# An antibody Fv against a bacterial MmcQ-like protein

The starting design is an antibody Fv whose heavy and light chain loops rest against helices and adjoining loops of a bacterial MmcQ-like protein. All structures and binding outcomes here are computed predictions, not measurements.

Target sequence: MRDPIMAYCLSKKGALEDYPFGPLPVVMKVGGKMFALLTIADQKVSHISLKCDPVIAANLREQHEAVQPGYHLNKKHWNTVTIDGSLSEADLQDMIDHSYDLVLNTLPKAKRLAITQRLVSLDGEAT

Starting design: VH: QVQLVQSGAEVKKPGASVKVSCKASGYTFTDYDMNWVRQAPRQGLEWMGMIRLFDGITRYAQKFKDRVTMTRDTSTSTVYMELSSLRSEDTAVYYCARQVGATDRGRAFDYWGQGTLVTVSS VL: DIVMTQTPLSLSVTPGQPASISCRSSESLVGFLGNTRLYWYLHKPGQPPQLLIYLASNRASGVPDRFSGSGSGTDFTLKISRVEAEDVGVYYCMQNKQGLATFGGGTKVEIK

The predicted pose of the binder on its target:
Amino acid sequence: MRDPIMAYCLSKKGALEDYPFGPLPVVMKVGGKMFALLTIADQKVSHISLKCDPVIAANLREQHEAVQPGYHLNKKHWNTVTIDGSLSEADLQDMIDHSYDLVLNTLPKAKRLAITQRLVSLDGEAT
Amino acid sequence: QVQLVQSGAEVKKPGASVKVSCKASGYTFTDYDMNWVRQAPRQGLEWMGMIRLFDGITRYAQKFKDRVTMTRDTSTSTVYMELSSLRSEDTAVYYCARQVGATDRGRAFDYWGQGTLVTVSS
Amino acid sequence: DIVMTQTPLSLSVTPGQPASISCRSSESLVGFLGNTRLYWYLHKPGQPPQLLIYLASNRASGVPDRFSGSGSGTDFTLKISRVEAEDVGVYYCMQNKQGLATFGGGTKVEIK
């Protein structure tokens, strides 16, 4: 059975796992861009690094010991989360979805649409 | 043109099981999660559980966890809900409901099946 | 389980008049990222439920602007600025904060 955190990342539309740095960390990508980096210890995800809005990121770090500045990542835009049981499954899924969206929205509109199968308006606005 | 079409009404005796189907069309089946909600006569809506269609992972309300099984067949784009050890209190209309992604509408249930009446009588 | 309490149990409203439905949760519905995991549904006779409001205050596609949702934390309100005959049915609030959804008991709206 695949680790639930890893399985959830892969459930996001267009998500692919990649190994650009060797067997670890496992990197989850959408449209060729990273949205999650997973560290595995003892056959479980021990840490996950996720993109986050900088204001939200700062607030989460103040409120939760498990949430720290991104490890070897841009610390303004990335958090590294320790999977220690202090955050619920729903909280972790919210963070994964947030990271996925932030990364998806950095892609050109045509590429975003191709991944999500949404129509692009005549003025280039996604619908 | 999203559609969720459920199997027809069923009449069961106490102690039996029922399996309700929900066939999805008009979208990529595995991109969304599916929930089951029921409504007994003169009562409100009651959430039973959900299945993540990408990988089949389920989550059940505590009340039902020992009696409910939710499955999917990705080849036919169909979700099933099976409720065992039926009691008269299980008489209800059973709905499947599609869950949108968290980033679209925060995991709202945006499309619902037409409902399946299950009657449990001795 | 998060308990959702709706009041009133029923409303009888003169057409064109406003209606207000209250929903309270047993704990805060503010999600981990600051969003509010509260939803409103309308169950019209002979139809499946339909989504009206998501994340406490956002109207779903096709929902008239006479419907509005408000509130945060544990206290929420659905308002209908001018009730019309097509608004008859039972209104439910729902929370989905932790992935274990629960519904309020419902509020029946009728035209008098």
């Amino acid at each position: 059975m695949r680790d639930p955190i890893m399985a959830y990342c892969l459930s996001k539309k267009g998500a692919l796992e990649d190994y650009p740095f060797g067997p670890l960390p496992v990197v989850m990508k959408v449209g060729g861009k990273m949205f999650a980096l997973l560290t595995i210890a003892d056959q479980k995800v021990s840490h996950i690094s996720l993109k986050c809005d900088p204001v939200i990121a700062a607030n989460l770090r103040e409120q939760h010991e498990a949430v720290q500045p991104g490890y070897h990542l841009n610390k303004k835009h990335w958090n590294t989360v320790t999977i220690d049981g202090s955050l619920s499954e729903a909280d972790l899924q919210d963070m994964i979805d947030h990271s996925y969206d932030l990364v998806l929205n950095t892609l050109p509109k045509a590429k975003r649409l191709a991944i999500t199968q949404r129509l692009v308006s005549l003025d280039g606005e996604a619908t | 043109q999203v559609q969720l079409v459920q199997s027809g009404a069923e009449v069961k005796k106490p102690g039996a099981s029922v399996k309700v189907s929900c066939k999805a069309s008009g979208y990529t089946f595995t991109d969304y999660d599916m929930n089951w909600v029921r409504q007994a006569p003169r009562q409100g809506l009651e959430w039973m559980g959900m299945i993540r269609l990408f990988d089949g992972i389920t989550r059940y309300a505590q009340k039902f966890k020992d009696r409910v099984t939710m499955t999917r067949d990705t080849s036919t784009s169909t979700v099933y809900m099976e409720l065992s050890s039926l009691r008269s209190e299980d008489t209800a209309v059973y709905y499947c409901a599609r869950q949108v992604g968290a980033t679209d509408r925060g995991r709202a249930f945006d499309y619902w099946g037409q409902g399946t009446l299950v009657t449990v009588s001795s | 389980d998060i308990v959702m309490t709706q009041t009133p149990l029923s409303l009888s409203v003169t057409p064109g008049q406003p209606a207000s439905i209250s929903c309270r949760s047993s704990e805060s519905l503010v999600g981990f990222l600051g969003n509010t995991r509260l939803y409103w549904y309308l169950h019209k006779p002979g139809q499946p439920p339909q989504l009206l409001i998501y994340l406490a205050s956002n109207r779903a596609s096709g929902v008239p602007d006479r419907f509005s949702g408000s509130g945060s934390g544990t206290d929420f309100t659905l308002k209908i600025s001018r009730v019309e005959a097509e608004d008859v049915g039972v209104y439910y609030c729902m929370q989905n904060k932790q992935g274990l959804a629960t519904f309020g008991g419902g509020t029946k709206v009728e035209i008098k």

Numbering runs sequentially along each chain, without an antibody scheme. Binder residues are marked heavy or light, and all others belong to the target.

On the light side, light Phe32 sits among Leu60, His64, Leu87, Asp91 and Met95. Light Leu33 lies against Asp94 and His98, and light Gln98 hydrogen-bonds to Ser88. The chains converge on Asp94, which forms salt bridges with light Arg37 and heavy Arg107.

Heavy Ala102 and heavy Thr103 lie along Asp97, the latter also hydrogen-bonding to Asp101. Heavy Arg52 meets Tyr8, and heavy Phe54 covers Leu10 and Ser11. Salt bridges join heavy Asp31 to Lys13 and heavy Arg59 to Glu89.

Each variant is built on and compared with the reference, the best design so far.

## CDR-L1 and the nearby polar contacts

Variant 1 makes the edit light Phe32Ile, replacing the ring in the largely hydrophobic patch around Leu60 and Met95. It is strongly favored by the calculation and becomes the reference. The isoleucine keeps Leu60, His64, Asp91 and Met95 but gives up Leu87. Contacts alone do not explain the gain; a compact aliphatic group may fit more comfortably than a rigid ring.

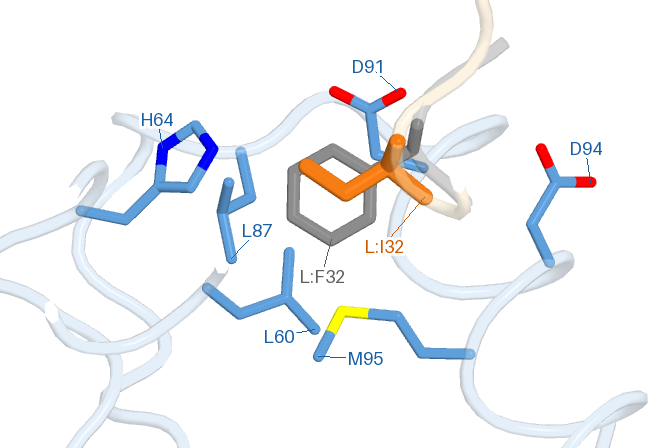
Light Phe32Ile beside Leu60, His64 and Met95, with the old side chain gray, the new one orange and target residues blue. Throughout, dashed lines are the polar contacts of just the one model drawn; a bond that most other predictions lack is treated as absent in the text.

Variant 2 combines heavy Arg107Asp, at the CDR-H3 salt bridge to Asp94, with light Ile32Tyr in the Leu60 patch. The calculation strongly disfavors the pair. No reliable pose emerges, so new contacts cannot be read. An acid facing Asp94 and a bulky phenol in the patch are both plausible causes.

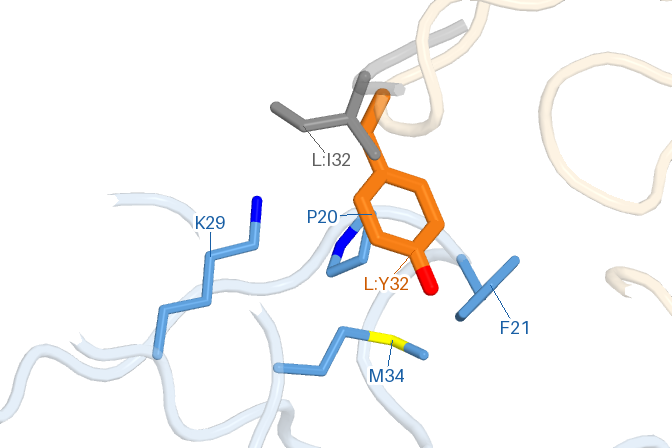
Light Ile32Tyr, with the old binder laid onto the new pose and target Pro20, Phe21, Lys29 and Met34 drawn.

In variant 3, light Ile32Pro changes the same patch contact, while light Gln98Leu replaces the CDR-L3 hydrogen-bond partner of Ser88. This is also strongly disfavored, and the Fv cannot be placed with confidence. Proline may distort the loop and leucine has no polar group for Ser88, but their effects cannot be separated.

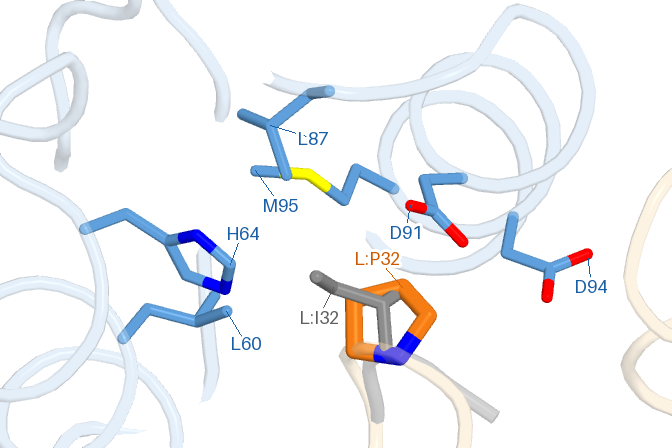
Light Ile32Pro with target Leu60, His64, Asp91 and Met95.

## CDR-H2 and the CDR3 loops

Variant 4 carries heavy Phe54Ser, where the ring covers Leu10 and Ser11, and heavy Gly101Asn, where the glycine has no stable target contact. Favored by the calculation, it becomes the reference with both edits.

The serine retains Ser11, and the asparagine forms a backbone hydrogen bond with Lys12. Heavy Ala102 leaves Asp97, but heavy Thr103 gains hydrogen bonds to the His98 backbone and, through its own backbone, to Asp101. A better seated CDR-H3 may be the reason, though neither edit is tested alone.

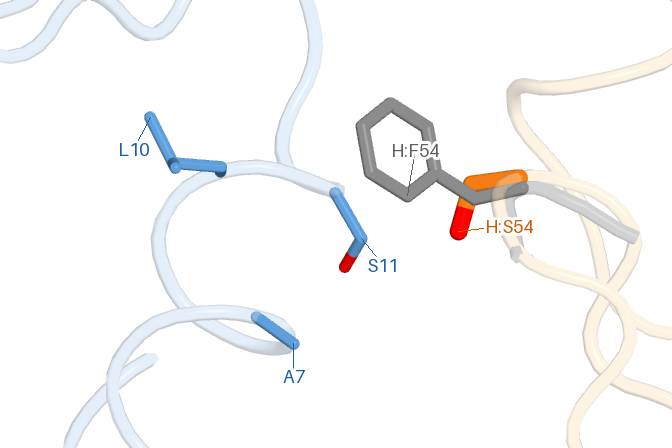
Heavy Phe54Ser beside target Ala7, Leu10 and Ser11.

Variant 5 changes two arginines through heavy Arg52Lys and heavy Arg107Gln. The first rests on Tyr8; the second bridges to Asp94 and now also touches Ala90 and hydrogen-bonds to its backbone. The result is strongly disfavored. The replacements only graze Tyr8 and Asp94, and the heavy chain's links to Ser11, Lys12 and His98 disappear. One or both guanidinium groups probably help position the neighboring loops.

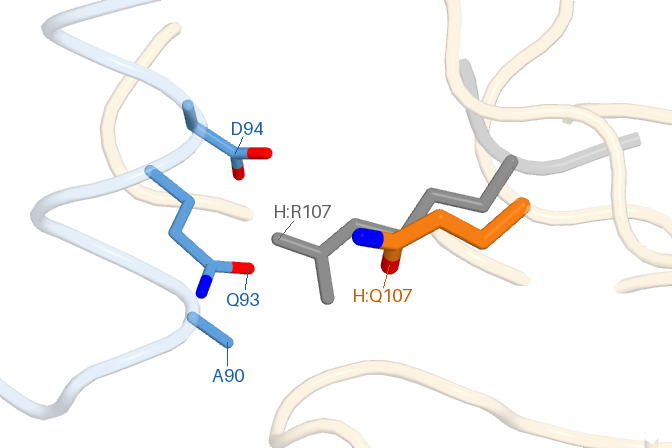
Heavy Arg107Gln with target Ala90, Gln93 and Asp94.

Heavy Gly26Ala and heavy Asp55Met make up variant 6, at residues that just brush Val120 and Ala7, respectively. The calculation is about indifferent, and the reference stays. The alanine remains marginal, while the methionine lies against Met6 and Ala7. The pose shifts, adding contacts at Ala7 and Tyr8 but costing heavy Thr103 its backbone-mediated hydrogen bonds. Gains and losses appear to cancel.

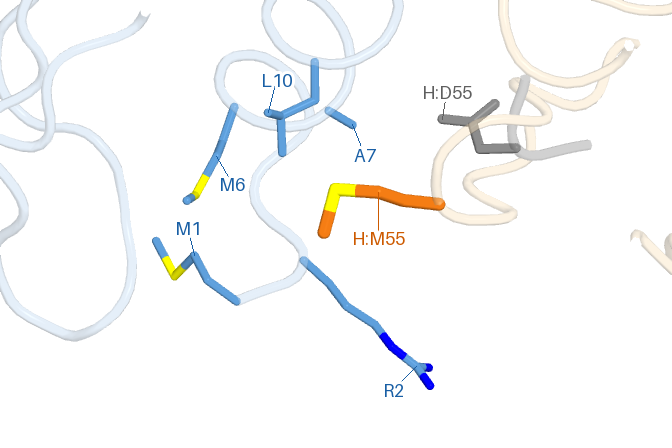
Heavy Asp55Met near target Met6, Ala7 and Leu10.

Variant 7 puts leucine at the contacts with Tyr8 and Ser88, through heavy Arg52Leu and light Gln98Leu. It is strongly disfavored by the calculation. In a shifted pose, both leucines hardly reach those partners, although heavy Asp55 now meets Ala7 and heavy Ile57 meets Pro4. Leucine likely lacks the reach needed at one site, the polarity needed at the other, or both.

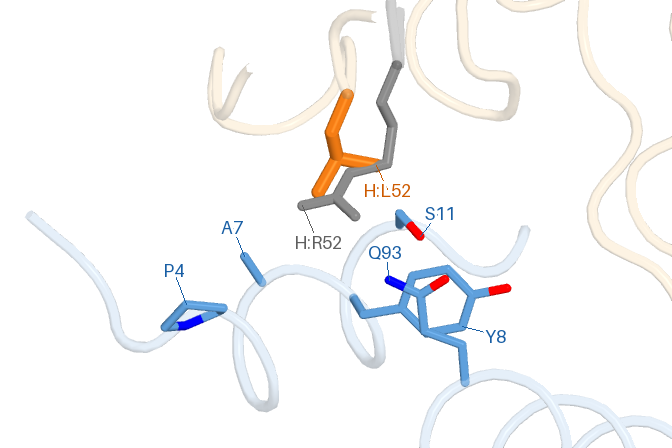
Heavy Arg52Leu with target Pro4, Ala7, Tyr8 and Ser11.

Variant 8 pairs heavy Arg107His, at the contact with Ala90 and Asp94, with light Gln98Gly, at the bond to Ser88. Again the calculation strongly disfavors the change. The pose moves, the histidine offers Asp94 a hydrogen bond in place of a salt bridge, and the glycine merely skims Ala90. A short, mostly neutral histidine seems a poor substitute for arginine, though losing the Ser88 bond may matter as much.

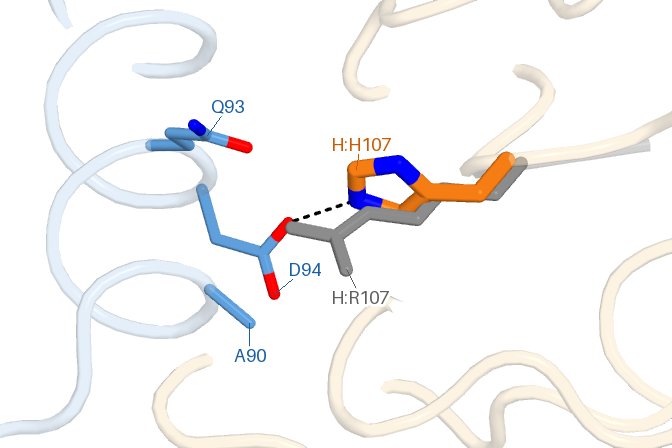
Heavy Arg107His beside target Ala90, Gln93 and Asp94.

Variant 9 has the single edit heavy Asn101Tyr, at the backbone hydrogen bond with Lys12. It is disfavored. The tyrosine makes only glancing contact with Lys12 and Lys13, heavy Ser54 leaves Ser11, and heavy Thr103 loses its bond to His98. These losses trace to one edit, suggesting that the large ring keeps CDR-H3 from settling.

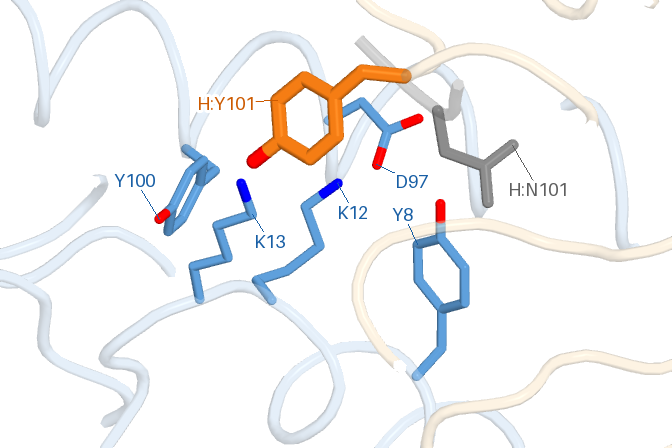
Heavy Asn101Tyr among target Tyr8, Lys12, Lys13 and Asp97.

In variant 10, heavy Ser54Asp alters the contact with Ser11, and light Ile32Tyr alters the contact with the Leu60 patch. The combination is strongly disfavored, with no dependable pose. Both variants containing light Tyr32 end this way, which casts suspicion on the tyrosine, although each also introduces an acid.

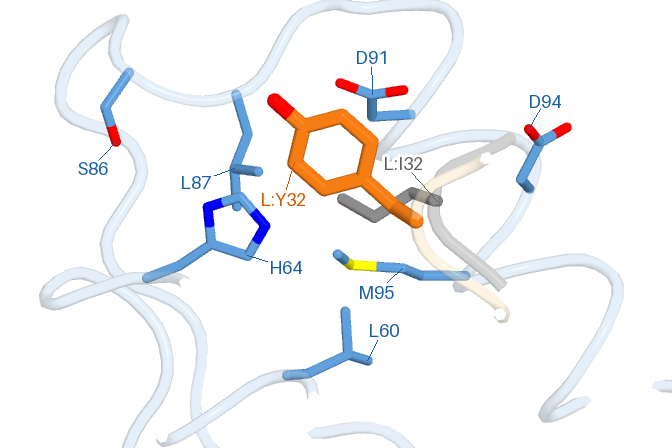
Light Ile32Tyr with target Leu60, His64, Leu87 and Met95.

Variant 11 joins heavy Gly26Ala to heavy Asp55Leu, revisiting the faint contacts with Val120 and Ala7. The calculation disfavors it. The alanine has no lasting partner and the leucine rests on Ala7, while a shift brings heavy Ile57 to Pro4 and heavy Asn101 to Tyr8. These added contacts do not explain the decline. Since variant 6 shares the alanine, leucine evidently suits heavy position 55 less than methionine does in this setting.

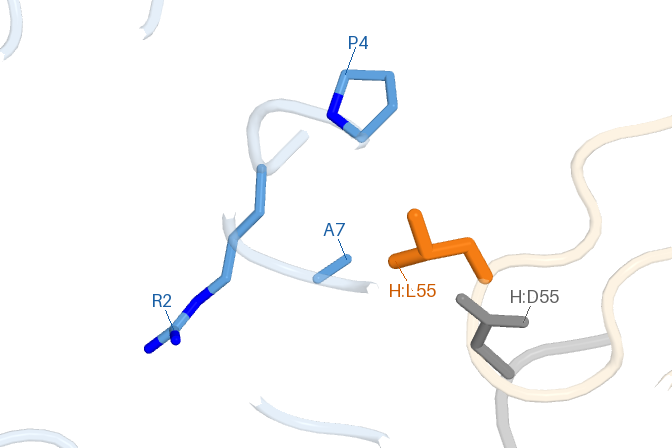
Heavy Asp55Leu near target Arg2, Pro4 and Ala7.

## The CDR1 loops and CDR-H3

Variant 12 contains heavy Asp31Tyr and heavy Thr103Lys. The aspartate lies against Lys13, and the threonine hydrogen-bonds to Asp101 and the His98 backbone. This pair is disfavored by the calculation.

The tyrosine touches Lys13 and Leu119, and the lysine forms a salt bridge with Asp101. As the pose shifts, light Leu33 gains Met95 and heavy Ser54 loses Ser11. A flexible charge pair may not repay the loss of threonine's close hydrogen bonds, though the tyrosine could also contribute.

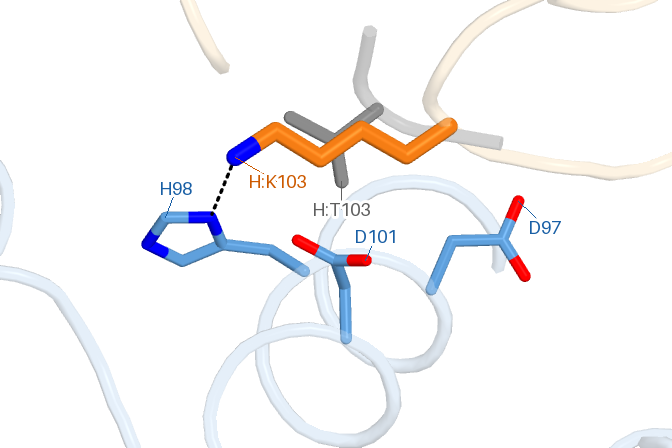
Heavy Thr103Lys with target Asp97, His98 and Asp101.

Variant 13 introduces heavy Asn101Lys at the bond with Lys12 and light Ile32Trp in the Leu60 patch. The calculation strongly disfavors it. The tryptophan leaves His64, extends to Ile56 and His98, and hydrogen-bonds to Asp94. The new lysine sits close to the like charge of Lys12, heavy Asp31 loses Lys13, and heavy Thr103 loses its backbone-mediated bonds. Repulsion, the bulk of the indole, or both may unseat the heavy chain.

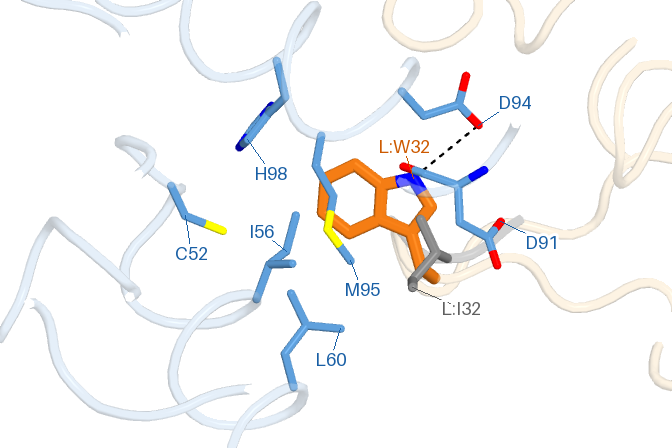
Light Ile32Trp among target Ile56, Leu60, Asp94, Met95 and His98.

Variant 14 makes heavy Thr28Tyr, at a residue that scarcely reaches Arg118, and light Arg37Lys, at a salt bridge to Asp94. The calculation favors it, and both edits pass into the reference. In an adjusted pose, the tyrosine lies against Arg118 and Ala126 while the lysine preserves the bridge. Broader contact with the target's C-terminal region is a likely benefit, but the lysine's share is unknown.

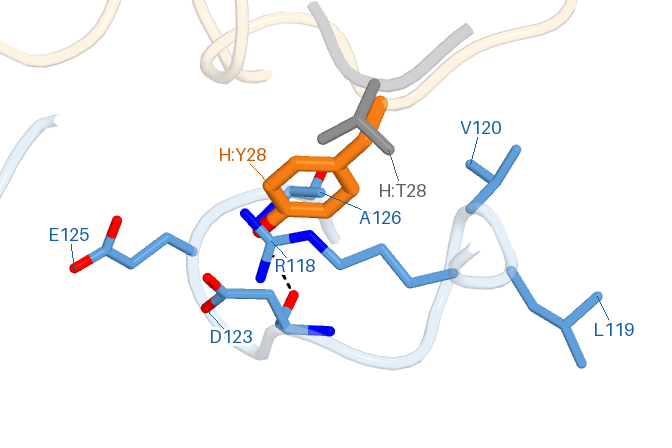
Heavy Thr28Tyr beside target Arg118, Val120 and Ala126.

In variant 15, heavy Tyr28Gln replaces the ring on Arg118 and Ala126, and light Ile32Asn replaces the isoleucine in the Leu60 patch. The two amides are disfavored together. The glutamine holds only Arg118; the asparagine keeps Leu60 and hydrogen-bonds to Asp91, but loses His64 and Met95. The new bond probably cannot offset the reduced nonpolar contact.

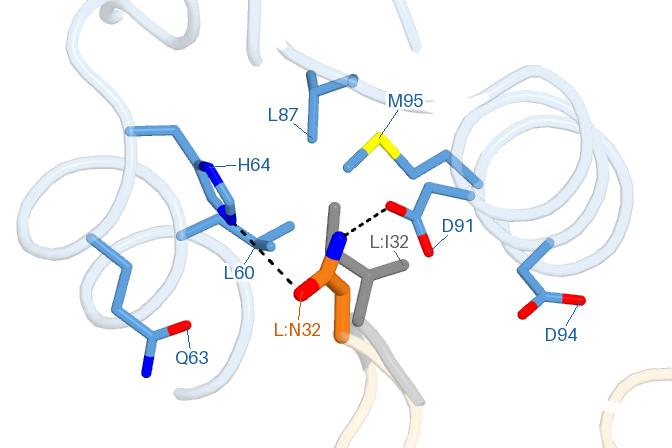
Light Ile32Asn with target Leu60, His64, Asp91 and Met95.

Variant 16 combines heavy Asp31Ser with light Ile32Phe. The aspartate touches Lys13 and now bridges to Arg118, while the isoleucine occupies its usual patch. The outcome is disfavored by the calculation. The serine hydrogen-bonds to the Ser11 backbone and the phenylalanine regains Leu87. Elsewhere, heavy Arg52 gains a bridge to Glu89 and heavy Tyr28 loses Ala126. The result agrees with variant 1, and the missing Arg118 bridge may add to the cost.

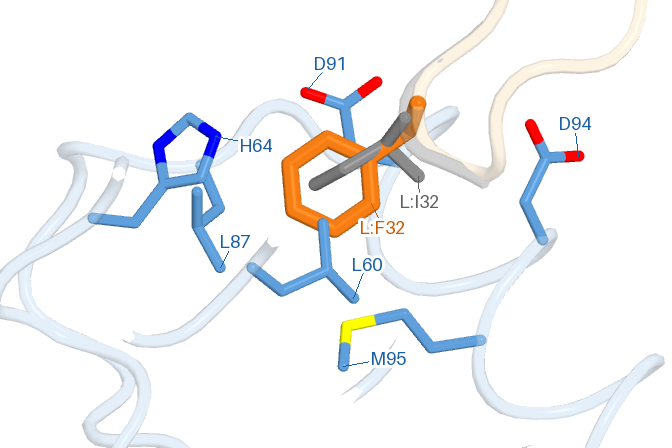
Light Ile32Phe among target Leu60, His64, Leu87 and Met95.

Variant 17 carries heavy Tyr28Lys, at the contact with Arg118 and Ala126, and heavy Asn101Ile, at the bond with Lys12. The calculation disfavors the pair. The pose shifts, leaving the lysine just within reach of Gln117 and the isoleucine loosely near Tyr8 and Lys12. Hydrogen bonds from heavy Tyr32 to Lys13 and from heavy Thr103 to His98 vanish. A positive charge may be unwelcome near Arg118, and a branched hydrophobe may disturb CDR-H3.

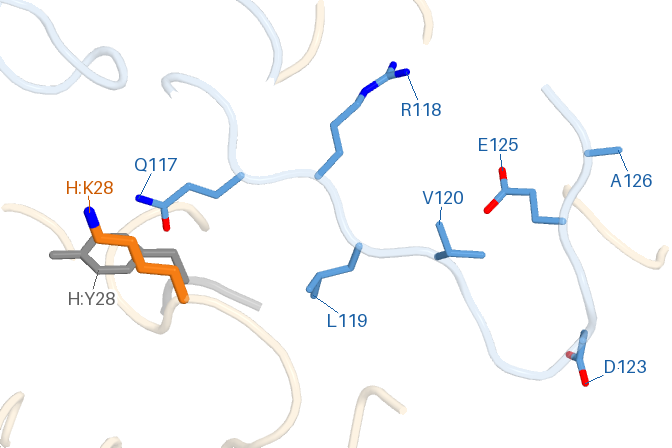
Heavy Tyr28Lys near target Gln117, Arg118 and Ala126.

## The whole interface

The best design is variant 14, carrying heavy Thr28Tyr, heavy Phe54Ser, heavy Gly101Asn, light Phe32Ile and light Arg37Lys. The calculation strongly favors it over the start, and its interface is predicted with confidence.

Final design: VH: QVQLVQSGAEVKKPGASVKVSCKASGYYFTDYDMNWVRQAPRQGLEWMGMIRLSDGITRYAQKFKDRVTMTRDTSTSTVYMELSSLRSEDTAVYYCARQVNATDRGRAFDYWGQGTLVTVSS VL: DIVMTQTPLSLSVTPGQPASISCRSSESLVGILGNTKLYWYLHKPGQPPQLLIYLASNRASGVPDRFSGSGSGTDFTLKISRVEAEDVGVYYCMQNKQGLATFGGGTKVEIK

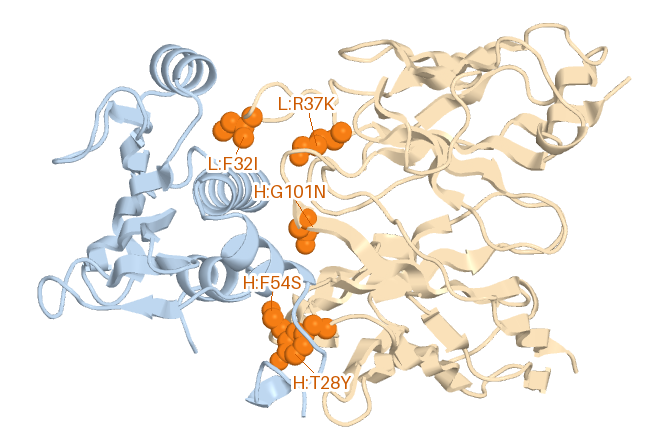
The final complex, with the target pale blue, the binder pale orange and side chains that differ from the start as orange spheres.

The predictions favor a compact hydrophobic side chain at light position 32, facing Leu60 and Met95. Isoleucine over phenylalanine is the only gain isolated to one edit. Nearby, they favor positive charges around Asp94, from heavy Arg107 and a lysine or arginine at light position 37. The favored designs also keep light Leu33 on His98, light Gln98 on Ser88, heavy Arg52 on Tyr8 and heavy Arg59 on Glu89.

Along the heavy chain, the predictions favor small polar residues: heavy Ser54 at Ser11, heavy Asn101 at Lys12, and heavy Thr103 at His98 and Asp101. The basic edge formed by Lys13 and Arg118 is met by an acid and aromatic rings, from heavy Asp31, heavy Tyr28 and heavy Tyr32.

The predictions argue against aromatic, polar or proline residues at light position 32, bulky or positive ones at heavy position 101, and replacing heavy Arg52, heavy Arg107 or light Gln98, though most of this evidence comes from paired edits. Extra contacts near the target's N-terminus bring no predicted gain in binding in the variants that make them.